Designing a minibinder for a bacterial XRE family transcriptional regulator

Target sequence: MFNRIALLRHDRGLSRKDLAEAVDVNPQTIGYLERGDYKPSLELALKIASVFGVQVELVFSLQPFPSITDALRRAGEQP

Starting binder sequence: SPYPPFTLEELLGALAEKYKRPFEARARRVSSPAARHRLESRFIDGMREDLAKVVPPAVLAKILPAHLRELLAEVVEFGRRQEQ

This is the structural model for those sequences.
């Protein structure tokens, strides 16, 4: 399972502690989630996505997330 | 099509010409993570507007602010490599 937790958290200016408090988990759990060492329950994944205000599939994926540069390369090749 | 084709390198080059030096100049003068975050937010807002001129709305809608922060880092790095 792949995730964008660290990316989105930094974008909102949230510490691991801030996110952990918002979803009622230990800050160490956020650290494990970000590294991919811990797989969240569906409920926890939905809560995290809700904090970021995005759909859960923008935060977690079974497939690797494409990089922004890969996405833009494809956009430029398909006018 | 209103969106002419481009290579990634052409896009990064154009963005680097516009944003690299002004970003680096201002970034030297910020002393806190919060100030840096606000500086980055201003730059990514500008880049989003520029991308809107060259990518379809459906593509732009999938680009999060966090992606634009990543892009800003890539733009600066690309510009540094071009100057070597």

The target is a DNA-binding protein, and the sequence may represent just one domain. The 84-residue binder meets a largely helical site that includes the target's Arg4, Leu7, Asp11 and the stretch from Ile68 to Gly76. All structures and outcomes here are computed, and none has been measured. Each design adds a mutation to the baseline, the best binder so far, and is compared with it. Mutations always refer to the binder.

1. Problem: What does E9D do in the first helix? Solution: It is predicted to be tolerated. Glu9 only grazes the target's Arg73, and the shorter Asp makes no lasting contact, so little appears to be lost. The baseline stays.

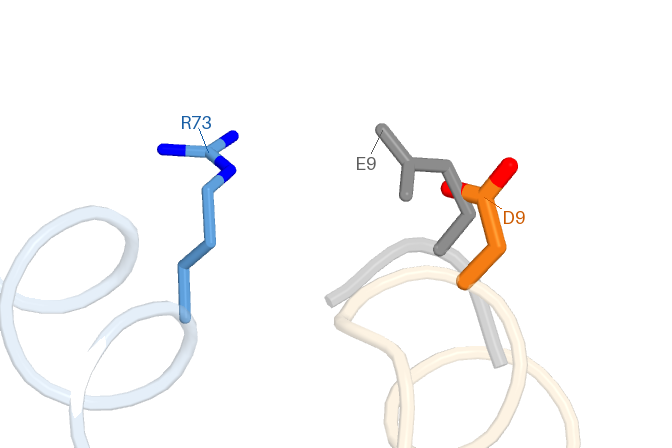
E9D beside the target's Arg73, with the old side chain gray, the new one orange and target residues blue. The close-ups each come from a single predicted structure, whose polar contacts are dashed; the text counts only contacts that most of the models share.

2. Problem: How does E70M, in the fourth helix, fare? Solution: Predicted binding is about the same. Glu70 rests against the target's Ile68, whereas Met has no consistent partner. Neither that contact nor the negative charge seems essential here. Glu70 is kept.

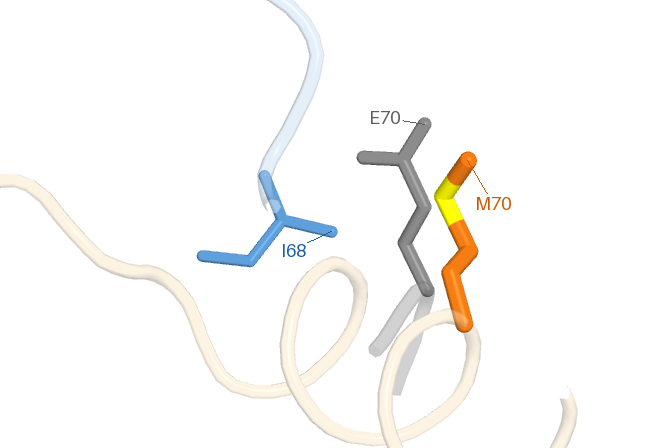
E70M with the target's Ile68.

3. Problem: What follows from S1W at the binder's N-terminus? Solution: This design is expected to be a weaker binder. Ser1 just brushes the target's Pro79. With the bulky Trp, the binder cannot be placed reliably, so contacts offer no explanation. Ser1 stays.

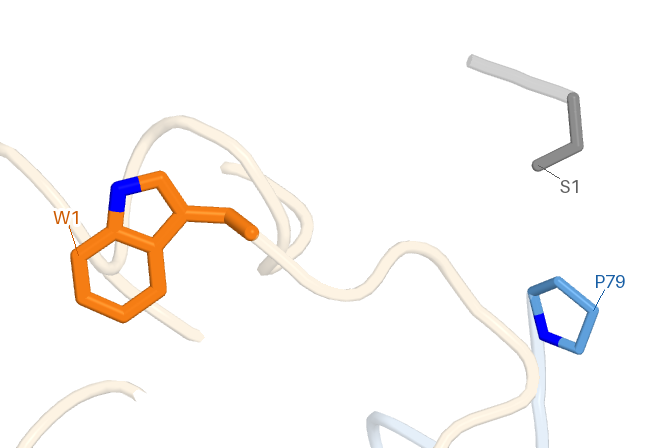
S1W near the target's Pro79, with the variant laid onto the earlier design's pose.

4. Problem: What is the effect of H67D in the fourth helix? Solution: It is predicted to be highly advantageous. His67 hydrogen-bonds to the target's Arg4 and lies against its Ile68. Asp keeps the Ile68 contact and forms a salt bridge with Arg4, while the binder's Leu64 gains contact with the target's Leu8. Pairing arginine with a full negative charge probably accounts for the gain. This design becomes the baseline.

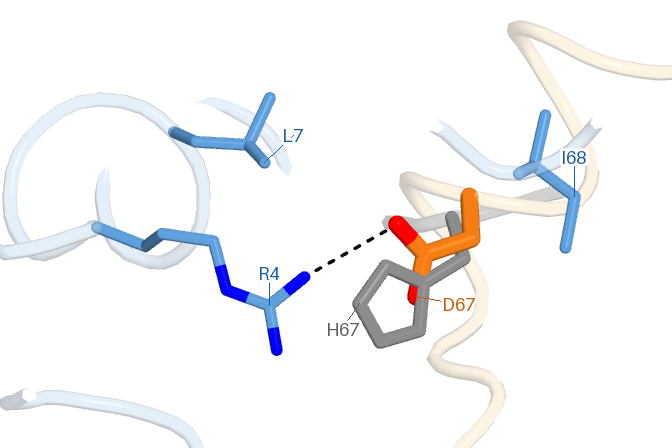
H67D among the target's Arg4, Leu7 and Ile68.

5. Problem: How does the charge reversal R69E, in the same helix, turn out? Solution: A much weaker binder is expected. Arg69 forms a salt bridge with the target's Asp11, and Glu instead puts two negative charges close together. The binder's Ala66 also loses contact with Asp11. Repulsion likely compounds the loss of the bridge, despite new contacts from the binder's Val59 and Leu64. Arg69 is retained.

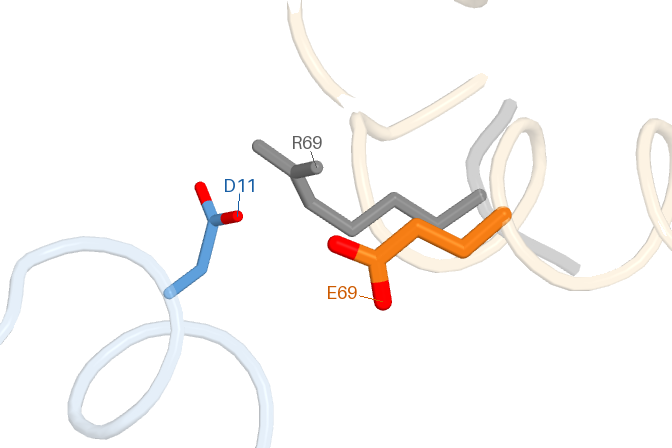
R69E opposite the target's Asp11.

6. Problem: What happens with F6N in the N-terminal loop? Solution: The mutation is predicted to be severely damaging. Phe6 lies against the target's Gly76, and their backbones share a hydrogen bond. Asn keeps neither interaction, and the binder's Leu11 loses the target's Leu72. Although Asn has the same backbone atoms, the ring may be what holds them in position. The baseline is unchanged.

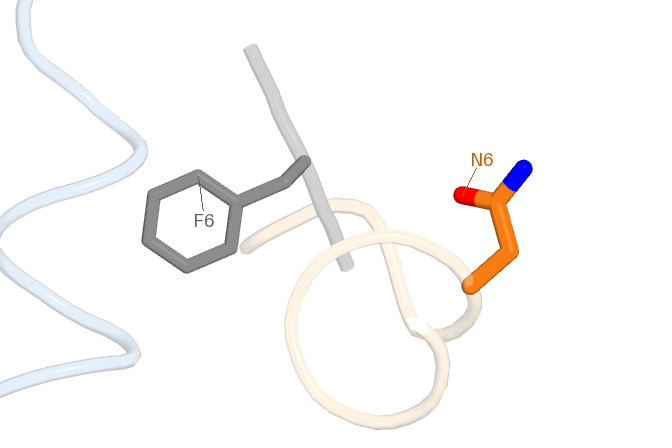
F6N, with the old binder laid onto the new pose and no target residue close enough to draw.

7. Problem: What does the neutral mutation R69N do in the fourth helix? Solution: It is predicted to be very damaging. The baseline's salt bridge to the target's Asp11 gives way to a complex too uncertain to interpret. Since Asn brings no charge repulsion, this result and R69E together suggest that losing Arg is costly in itself. Arg69 stays.

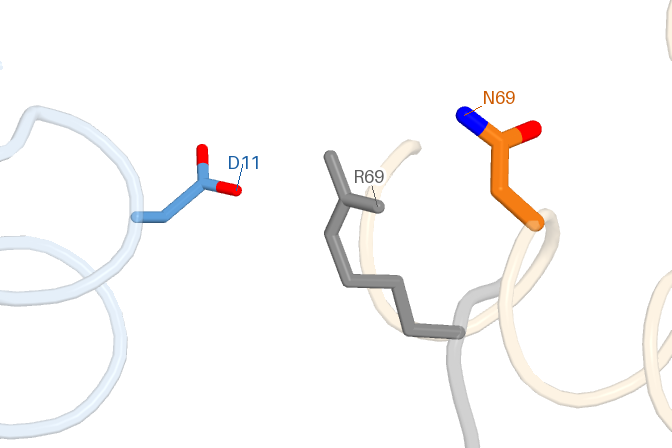
R69N with the target's Asp11.

8. Problem: How does E74I, farther along that helix, compare? Solution: The swap is predicted to be tolerated. Both Glu and Ile sit against the target's Thr69, so this contact apparently needs no charge. The binder's Leu64 also reaches the target's Arg4 and Leu58, without evident benefit. Glu74 is kept.

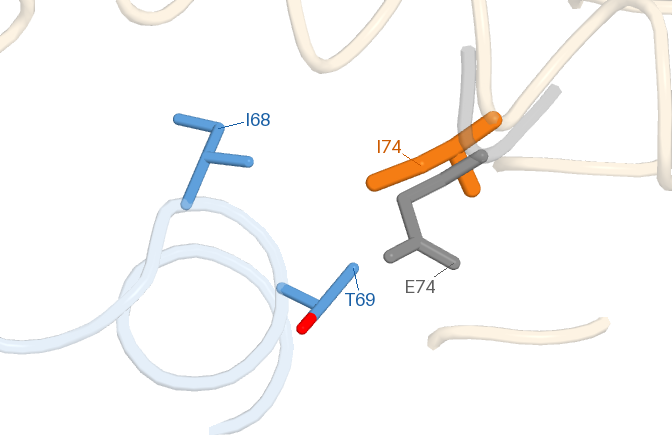
E74I beside the target's Ile68 and Thr69.

9. Problem: What comes of L8F in the first helix? Solution: The design is expected to bind more weakly. The binder's Leu8 touches the target's Thr69 and Arg73, and Phe adds Leu72. The binder's Val55 and Leu64 gain contacts too, but its Leu71 loses the target's Ile68 and its Glu74 loses Thr69. The larger ring may disturb the seating of the fourth helix. Leucine stays.

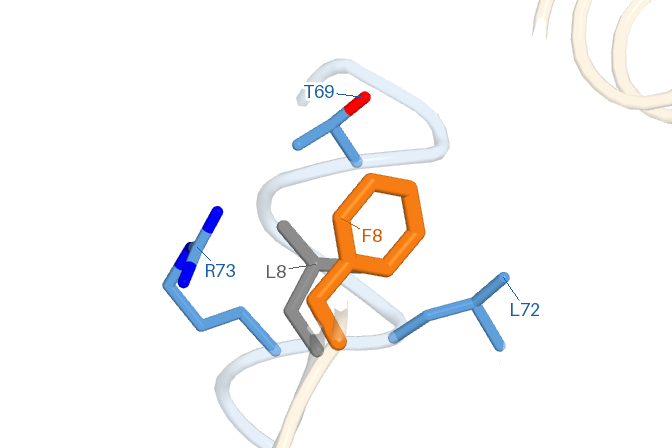
L8F against the target's Thr69, Leu72 and Arg73.

10. Problem: What does V55A do in the loop before the third helix? Solution: It is predicted to be damaging. Val55 lightly touches the target's Leu72 and Ala75, and the smaller Ala holds neither. Valine may supply useful nonpolar filling or support the binder's fold, though such faint contacts leave the cause uncertain. Val55 is retained.

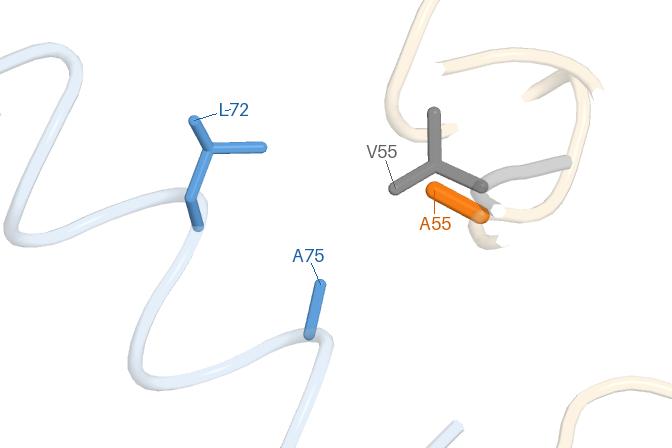
V55A near the target's Leu72 and Ala75.

11. Problem: How does K62R, in the third helix, fare? Solution: A stronger binder is expected. Lys and Arg both lie against the target's Leu58, and the binder's Leu64 now also contacts Val54 and Leu58 on the target. The charge is unchanged and no new salt bridge appears, so the benefit may come from better packing around this hydrophobic patch. The baseline now carries K62R/H67D.

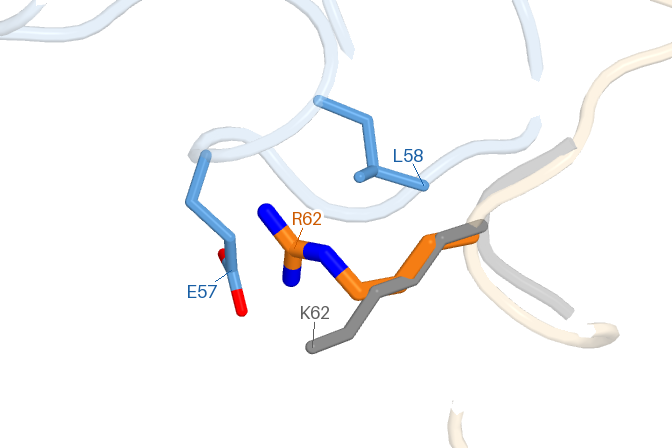
K62R beside the target's Glu57 and Leu58.

12. Problem: What is the result of R21G in the first helix? Solution: Predicted binding is essentially unchanged. Neither Arg nor Gly engages the target consistently. Glycine can destabilize a helix, but no such cost is apparent here. Arg21 stays.

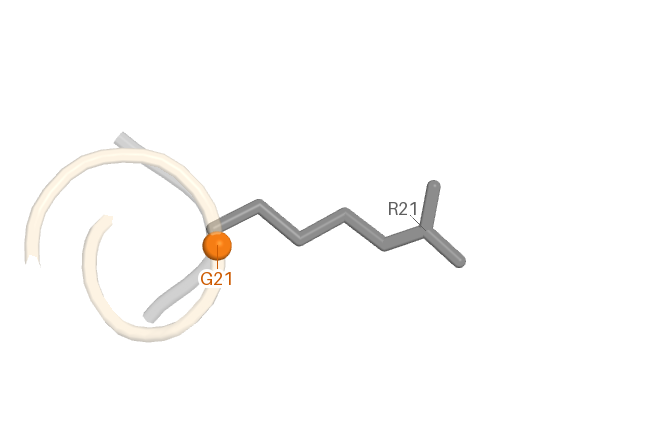
R21G, with no target residue close enough to draw.

13. Problem: What does D67G do in the fourth helix? Solution: It is predicted to be highly damaging. Gly gives up the salt bridge to the target's Arg4 and scarcely reaches its Ile68. The binder's His37 loses a hydrogen bond to the backbone of the target's Asp11, its Ala66 loses Asp11 too, and its Leu64 trades the target's Val54 for Arg4. The missing charge and a more flexible helix could both contribute. Asp67 is kept.

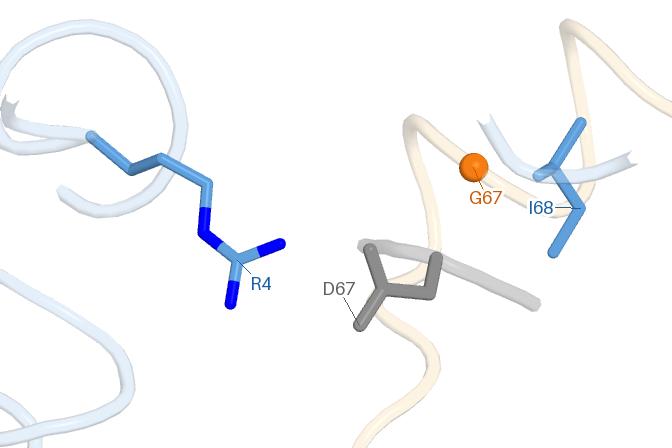
D67G with the target's Arg4 and Ile68.

14. Problem: How does shortening a side chain with E70D affect that helix? Solution: This design is expected to be a far weaker binder. Asp only skims the target's Ile68, which Glu rests against, and the binder's Leu64 and Ala66 lose the target's Val54 and Asp11, respectively. Met was tolerated without the Ile68 contact on an earlier baseline, so that loss alone is an unlikely cause. Asp may instead be unsuitable because it favors helices less than Glu or Met and holds its charge near the backbone. Glu70 remains.

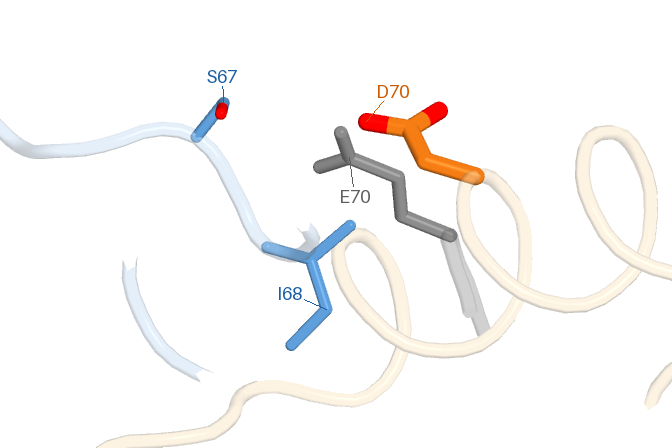
E70D near the target's Ser67 and Ile68.

15. Problem: What follows from L64Y in the loop before the fourth helix? Solution: The mutation is predicted to be severely damaging. Leu64 nestles among the target's Leu8, Val54 and Leu58. Tyr reaches only Leu58, and the binder's Arg62 loses its own contact there. A rigid ring with a polar tip probably fits this patch less well than branched leucine. The baseline stands.

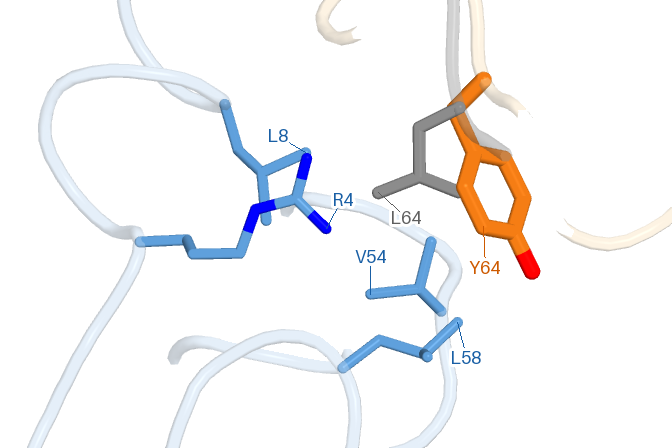
L64Y among the target's Arg4, Leu8, Val54 and Leu58.

16. Problem: What does L8F do in the first helix now that Arg62 is present? Solution: A much weaker binder is expected. Phe again adds the target's Leu72 to Thr69 and Arg73, and the binder's Leu71 again loses the target's Ile68. The binder's Glu74 exchanges packing against Thr69 for a hydrogen bond, and its Leu64 loses the target's Val54. Both attempts suggest that extra bulk here upsets packing elsewhere. Leucine is retained.

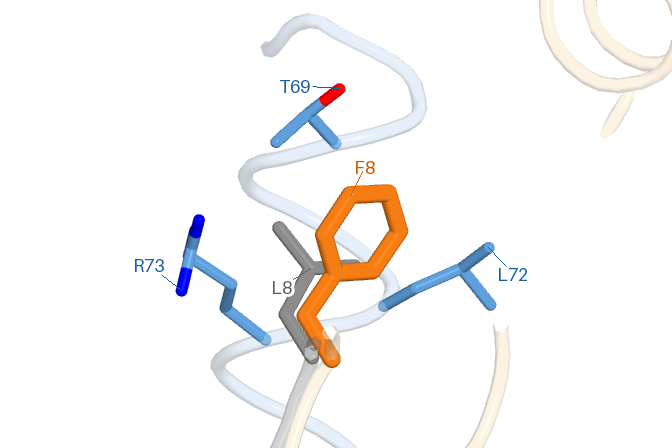
L8F in the Arg62 binder, with the target's Thr69, Leu72 and Arg73.

17. Problem: How does L11Y, one turn along the first helix, turn out? Solution: It is predicted to be very damaging. Leu11 sits against the target's Leu72, but Tyr makes only glancing contact despite being larger. The shape of leucine seems better matched to this nonpolar spot. Leu11 stays.

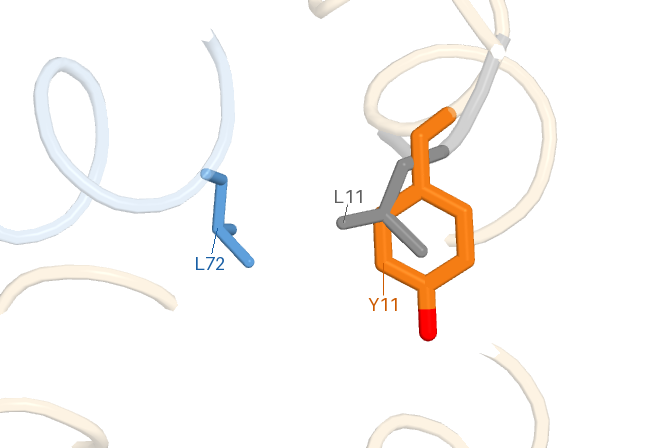
L11Y with the target's Leu72.

18. Problem: What is the effect of E74H in the fourth helix? Solution: It is predicted to be tolerated. His contacts the target's Thr69 just as Glu does. Together with E74I, this suggests that the position accepts quite varied chemistry. The baseline is unchanged.

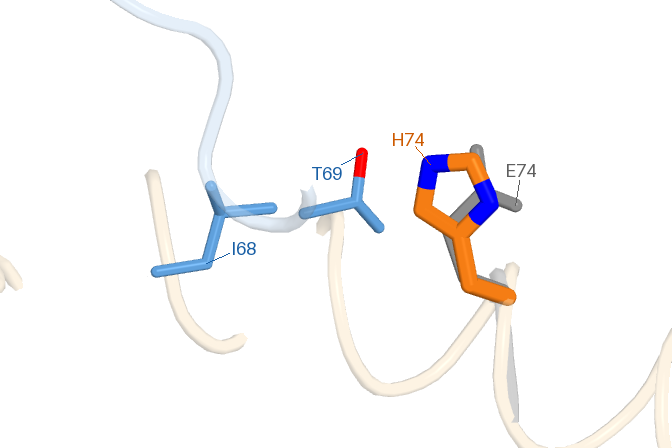
E74H beside the target's Ile68 and Thr69.

19. Problem: How does F6H fare in the N-terminal loop? Solution: The design is expected to be a weaker binder. Phe6 covers the target's Ala75 and Gly76 in this baseline. His keeps the Gly76 contact and backbone hydrogen bond but loses Ala75, which the binder's Val59 now touches. Alongside F6N, this suggests that a ring helps position the loop and that a larger, nonpolar one does it better. Phe6 is kept.

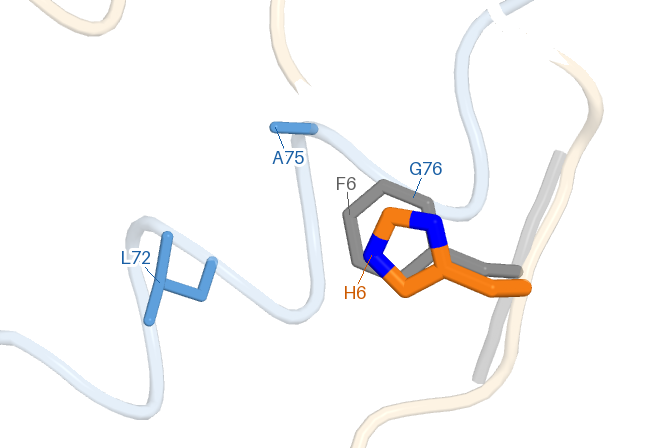
F6H near the target's Leu72, Ala75 and Gly76.

The best design overall is K62R/H67D. It is expected to be a much stronger binder than the starting design, and its interface is predicted with confidence.

Final binder sequence: SPYPPFTLEELLGALAEKYKRPFEARARRVSSPAARHRLESRFIDGMREDLAKVVPPAVLARILPADLRELLAEVVEFGRRQEQ

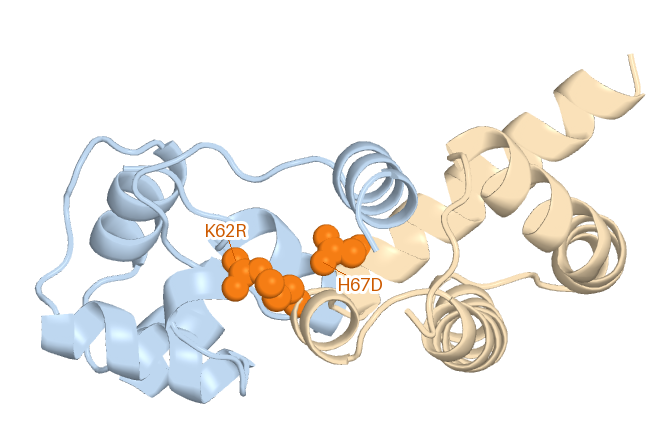
The final complex, with the target pale blue, the binder pale orange and side chains that differ from the start as orange spheres.

For this target, the predictions favor complementary charges on the binder's fourth helix: Asp67 facing the target's Arg4, and Arg69 facing its Asp11. Arg is also preferred to Lys at binder position 62, beside the target's Leu58.

They also favor nonpolar side chains of matching shape. These are binder Leu64 against the target's Leu8, Val54 and Leu58, binder Leu8 against Thr69 and Arg73, binder Leu11 against Leu72, and binder Phe6 over Ala75 and Gly76. Val is preferred to Ala at binder position 55. The binder's His37, Ile63, Ala66 and Leu71 also contact the target in the model but are untested.

Binder positions 21 and 74 appear permissive. Position 9 accepted Asp early on, although Glu9 forms a salt bridge with the target's Arg73 in the final model. The predictions argue against the aromatic replacements tried at binder positions 1, 8, 11 and 64, polar replacements for Phe6, removing either charge at 67 or 69, and Asp at 70, where the longer Glu and Met are both accommodated.